Student: How does a binder grip a surface where greasy valines and isoleucines sit among charged side chains? That is the problem at this site on ThiS, a small sulfur carrier protein from Bacillales.

Target: MKLFINGEEMIVPDDVTNVEQLLAYFKLNNKVGIVERNQVIVDRSLHAEEAVTNEDRIEIVQFVGGG

Starting minibinder: SRKARLYRQIERVVDDMGRDIRGWERFAREKARDDIAYNQLLGQAKDAHRNGKNFLEQDYSEAEPEEQLKNLRKILRLLRRNFARLEKEIEAAQ

A model of the two together, with the target as the first chain:
Amino acid sequence: MKLFINGEEMIVPDDVTNVEQLLAYFKLNNKVGIVERNQVIVDRSLHAEEAVTNEDRIEIVQFVGGG
Amino acid sequence: SRKARLYRQIERVVDDMGRDIRGWERFAREKARDDIAYNQLLGQAKDAHRNGKNFLEQDYSEAEPEEQLKNLRKILRLLRRNFARLEKEIEAAQ
């Protein structure tokens, strides 16, 4: 499927069907600060329940620590 | 520092939203107990607020790389936009 992630068009496998799986696909599941899907912030407890669909607009902001 | 200033701005947004949510919760209890749409919007506001608070409570260690400043600015923008939208929709639903 096609997604717009942080302003960039990306093709992800069709077996990625929710926000939790999307974060795991990009290996971000430990350091995500905020996820917004289609202008709605998705609570961390709901990542596995929030479906992702073709052409969704997703903003992912991760904590980048360590310096 | 720029990082500290951005954290203070994020804290202010989160604090303002928490205050607004308390008023919206009172309205829900008194006047909108059975209003599904109103309570769904309130739920979104509480979710956004919780995510903002959780971000502020994480330990972001010492360095101020340009990448981290970009992330903080983006978080501030996202929180402001989400809270402004929800405030508008909730007050219109009252």

Tutor: It has to cover the nonpolar patches without leaving buried polar groups unpartnered. Every structure and outcome here is computed, with no experimental confirmation. Each step is compared with the working design, the best so far, which only a gain replaces.

Student: How does a binder with L78Y and N82V stack up against the start?

Tutor: Far behind on predicted binding. In the binder's third helix, L78 packs against target E59, while N82 hydrogen-bonds to target E36 and the I41 backbone. The variant has no reliable placement. Valine cannot make those bonds and tyrosine may crowd the site, but either swap could be responsible.

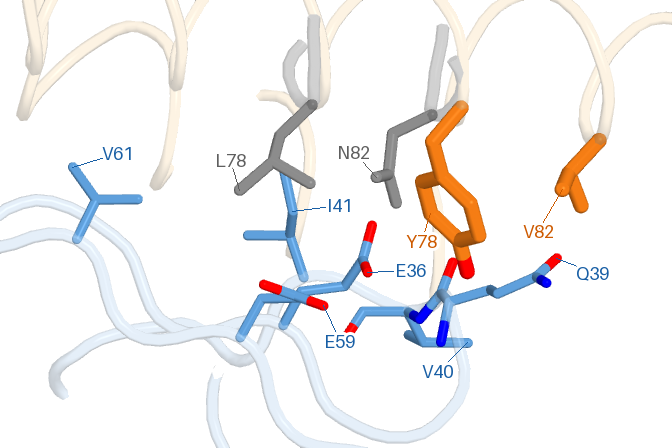
L78Y and N82V overlaid on the earlier pose near target E36, I41 and E59, with old side chains gray, new ones orange and target residues blue. Throughout, dashed lines are the polar contacts of just the one model drawn; only those that persist from model to model count as bonds in the text.

Student: With L6F and N71R, would the complex be more or less stable?

Tutor: More stable, by prediction, so both enter the working design. Position 6, in the first helix, has no consistent target contact either way. R71, in the third, touches target V61 and bonds to the Q62 backbone just as asparagine does, so the contacts don't explain the gain.

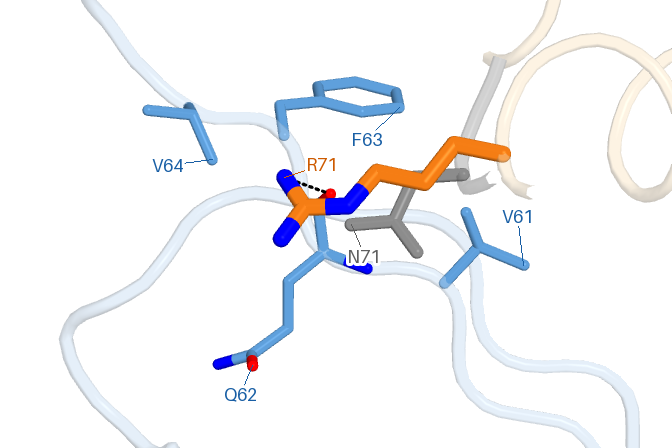
N71R beside target V61, Q62, F63 and V64.

Student: Are Q58L and L78S worth making?

Tutor: Probably: a binding gain is predicted, and both are kept. Binder loop position 58 loses its contact with target F63, and S78 trades packing on E59 for a hydrogen bond to E36. The pose also shifts, bringing binder Q40 against target D43 and S45, and binder L41 against target I41. Binder D47 leaves the like-charged D43, which may relieve repulsion. This step alone can't divide the credit.

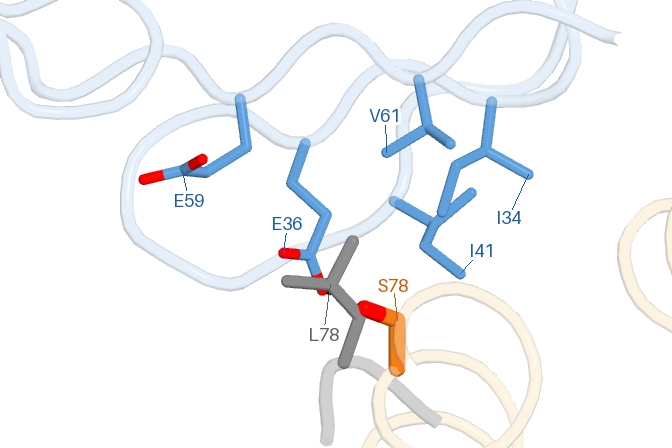
L78S with target I34, E36, I41, E59 and V61.

Student: How would you describe the impact of A48D?

Tutor: Strongly negative for predicted binding. A48, in the second helix, rests against target F63, and with aspartate no convincing pose emerges. Pressing a charge against an aromatic ring probably strips away its water without offering a partner.

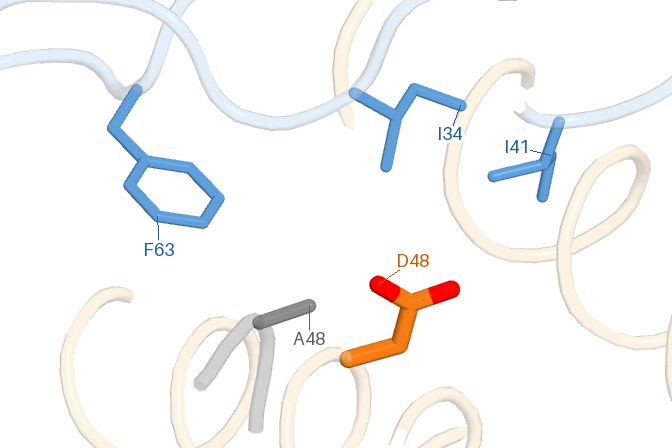
A48D overlaid on the earlier pose near target I34, I41 and F63.

Student: Does the R85E variant hold onto the target as well?

Tutor: About as well, in the prediction, so R85 stays. This third-helix arginine lies against target V40. Glutamate has no stable contact, but binder N82 picks up V40 and a bond to the target's Q39 backbone, perhaps compensating. A positive charge seems unnecessary here.

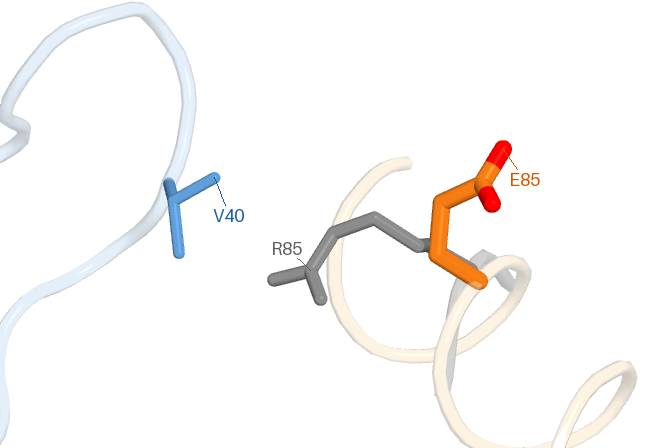
R85E beside target V40.

Student: Where does S78L stand against the working design?

Tutor: Ahead on predicted binding, and it is kept. Leucine packs against target E36 in place of serine's hydrogen bond. Binder K74 gains a bond to target N6, while binder Q40 loses its bond to S45. Covering surface seems worth more here than a small polar contact. With L78 restored, only Q58L separates this design from that of step two, so the net gain traces to that loop swap.

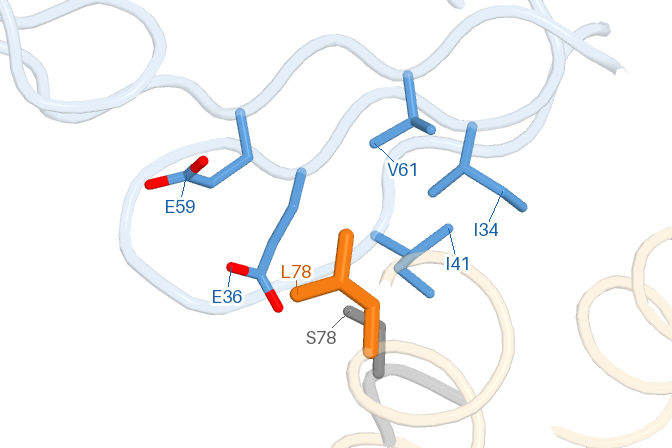
S78L among target I34, E36, I41, E59 and V61.

Student: Would A48S make the complex more or less stable?

Tutor: Much less stable, by prediction. A48 now only grazes target F63, yet serine leaves the binder without a dependable pose. Since aspartate fares similarly, I infer that this spot dislikes polarity, even a small hydroxyl. Alanine's preference for helices may matter too.

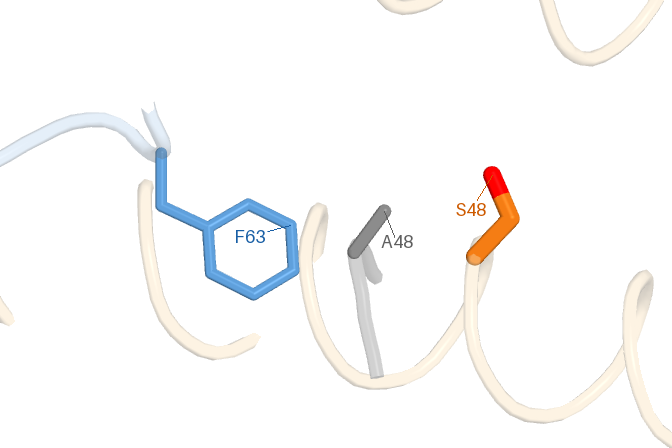
A48S overlaid on the earlier pose beside target F63.

Student: Is R85A worth a try?

Tutor: Probably not; binding is predicted to fall steeply. Arginine's contact with target V40 gives way to an uncertain pose. That contact alone can't explain the drop, because glutamate loses it harmlessly. Side-chain length or polarity may count.

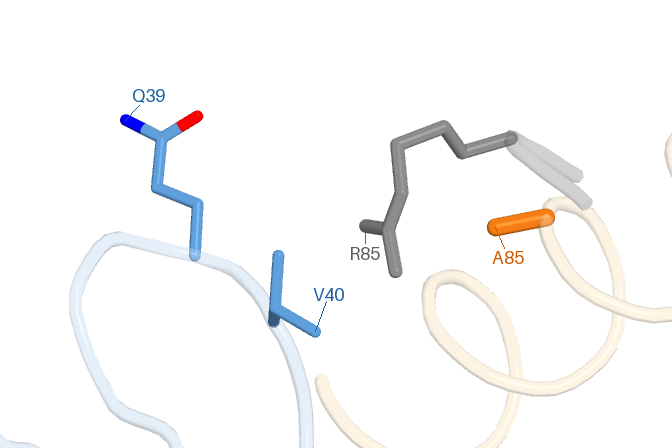
R85A near target Q39 and V40.

Student: What impact does I75E have?

Tutor: A large negative one, most likely. I75, in the third helix, sits on a nonpolar patch formed by target I34, V61 and F63. Glutamate still reaches the first two but loses F63, presumably burying a charge among hydrocarbons. Binder N51 and F55 also lose their links to target V64, and new contacts from binder L58 and L79 don't make up for it.

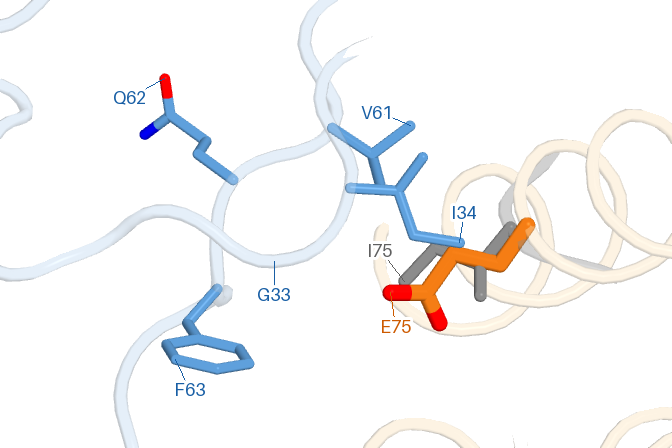
I75E facing target G33, I34, V61, Q62 and F63.

Student: With F55M and N82Y, does the binder hold on as well?

Tutor: No, its predicted grip is far weaker, with no trustworthy pose. F55, in the second helix, covers target V64 and G65, and methionine lacks its flat ring. Tyrosine is probably too long to reproduce N82's bonds to target E36 and the I41 backbone. Either could do the damage.

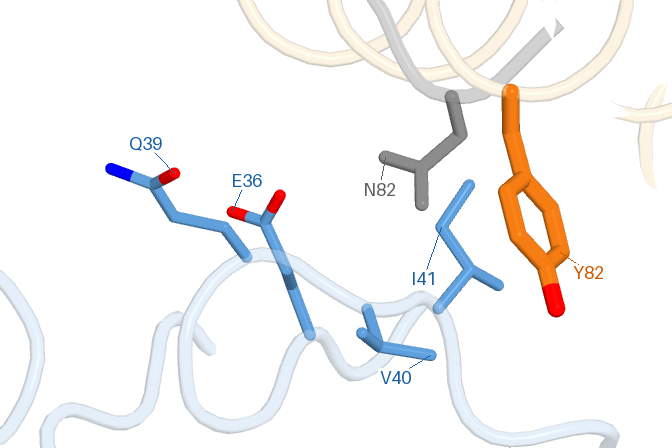
N82Y near target E36, Q39, V40 and I41.

Student: How does R85F compare with the working design?

Tutor: Far behind in predicted binding. A ring might seem suited to target V40, where arginine packs, but the variant finds no clear pose. Alanine and phenylalanine both fare badly while glutamate is tolerated, suggesting a preference for something flexible and polar.

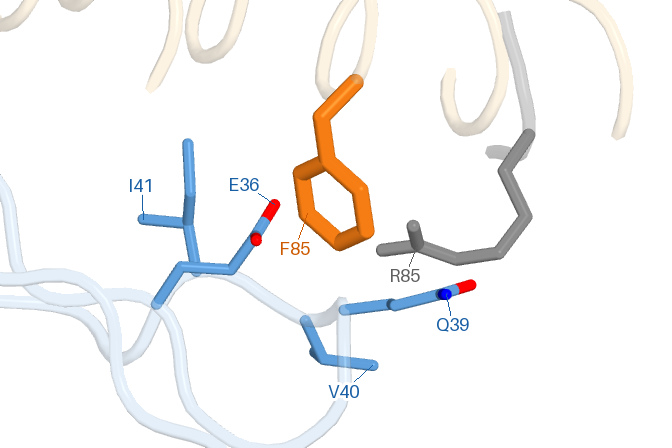
R85F overlaid on the earlier pose near target E36, Q39, V40 and I41.

Student: Would Q68G with R85Q change the complex's stability?

Tutor: It is predicted to be about equally stable, so neither is adopted. Q68, in the third helix, packs on target V64 and bonds to the G65 backbone, whereas glycine just brushes V64. Q85 has no lasting contact, not even with V40. Unless the effects cancel, those contacts are dispensable, and glutamine fits the polar preference at 85.

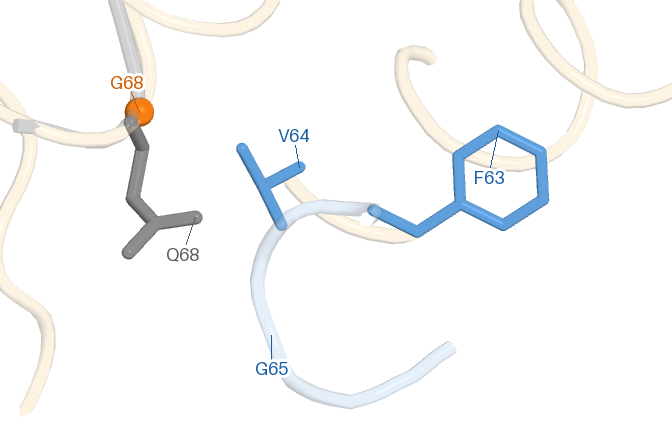
Q68G beside target F63, V64 and G65.

Student: Are N51S and F55Y worthwhile?

Tutor: Not for binding; little change is expected, and the working design stays. In the second helix, S51 keeps asparagine's contact with target F63 but loses its packing and backbone bond at V64. Y55 only skims V64 and G65, which phenylalanine covers. Binder Q44 moves from target D43 to I34, possibly offsetting those losses.

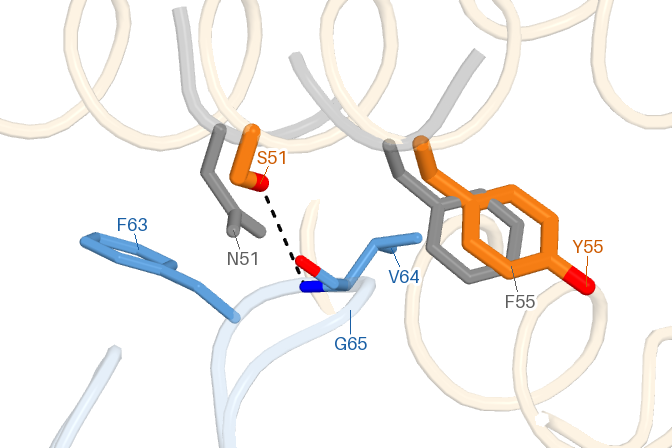
N51S and F55Y beside target F63, V64 and G65.

Student: How would you describe the effect of L41Y with G52A?

Tutor: Heavily negative for modelled binding. Both lie in the second helix. Y41 keeps leucine's packing on target I41 and adds a bond to its backbone, while A52 meets target F63 where glycine only grazes V64. Binder Q68 gains a bond to the V64 backbone, but N51 loses its own and F55 leaves V64. Added bulk at either position may disturb the fit.

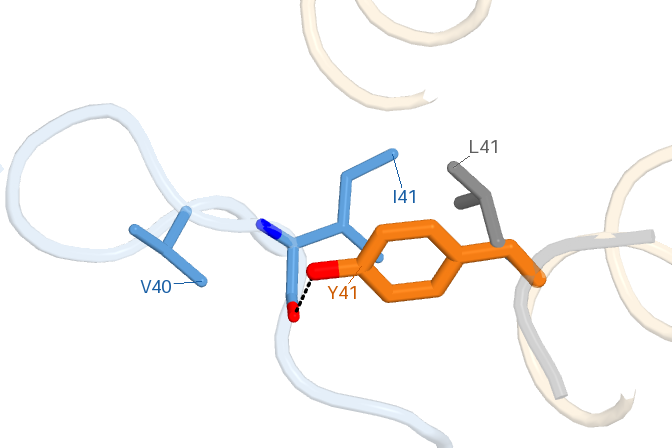
L41Y next to target V40 and I41.

Student: Does the binder keep its hold with L79F and N82P?

Tutor: No, it is predicted to hold far less well. F79, in the third helix, packs on target I34 and I41, which leucine hardly reaches. P82 still touches I41 but forfeits the bonds to its backbone and to E36, and binder Q44 and R85 lose contacts too. Proline also tends to disrupt helices, making it my suspect, though the swaps aren't separated.

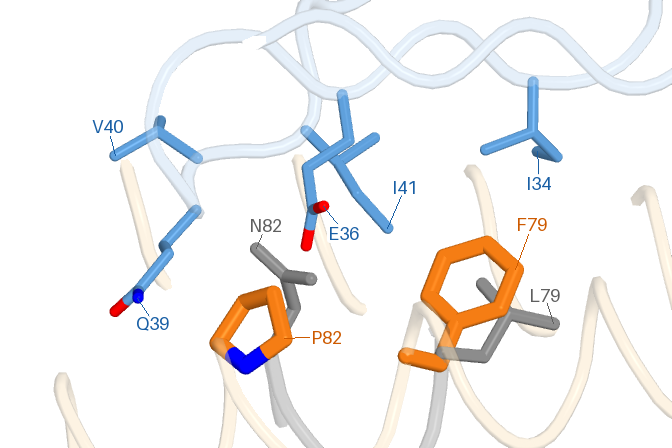
L79F and N82P with target I34, E36, Q39, V40 and I41.

Student: How does R71N measure up to the working design?

Tutor: Far behind, by prediction. In the current pose, R71 packs along target V61 and Q62 and hydrogen-bonds to Q62 and the F63 backbone. Asparagine retains only V61 and a bond to the Q62 backbone, and binder N51 loses its bond to V64. This lone swap shows arginine's value, probably because its reach lets it pack and bond at once.

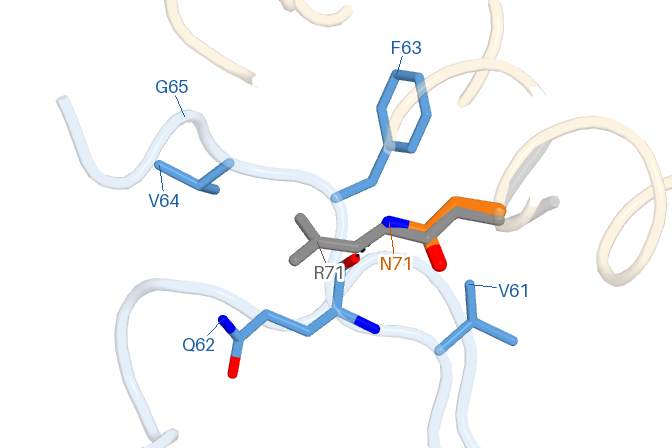
R71N beside target V61, Q62, F63, V64 and G65.

Student: Which design comes out best overall?

Tutor: The one from step six, carrying L6F, Q58L and N71R. Its predicted binding is far better than the start's, and its interface is modelled with confidence.

Final design: SRKARFYRQIERVVDDMGRDIRGWERFAREKARDDIAYNQLLGQAKDAHRNGKNFLELDYSEAEPEEQLKRLRKILRLLRRNFARLEKEIEAAQ

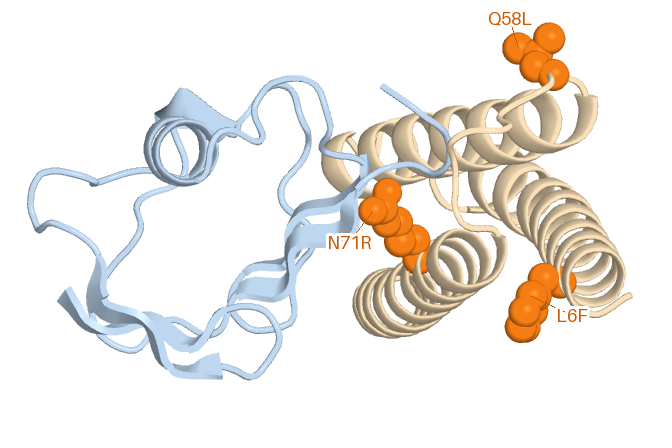
The whole final complex, with the target pale blue, the binder pale orange and side chains differing from the start as orange spheres.

Student: So what does this target want from a binder?

Tutor: The predictions favor nonpolar side chains on its greasy patch: isoleucine at binder 75 against target I34, V61 and F63, and alanine at 48 beside F63. They favor arginine at 71 along target V61 to F63, leucine over serine at 78, and leucine at 58, despite its lack of steady contact.

Around these, binder K74, R81 and D47 form modelled salt bridges with target E59, E36 and R44, though none is tested by a swap. Asparagine at 82 looks worth keeping for its bonds to target E36 and I41, although its replacements all come paired with another swap. Position 85 does best with a long polar side chain, whatever its charge.

The predictions argue against a charge at 75, polarity at 48, asparagine at 71, alanine or phenylalanine at 85, and enlarging 41 and 52 together.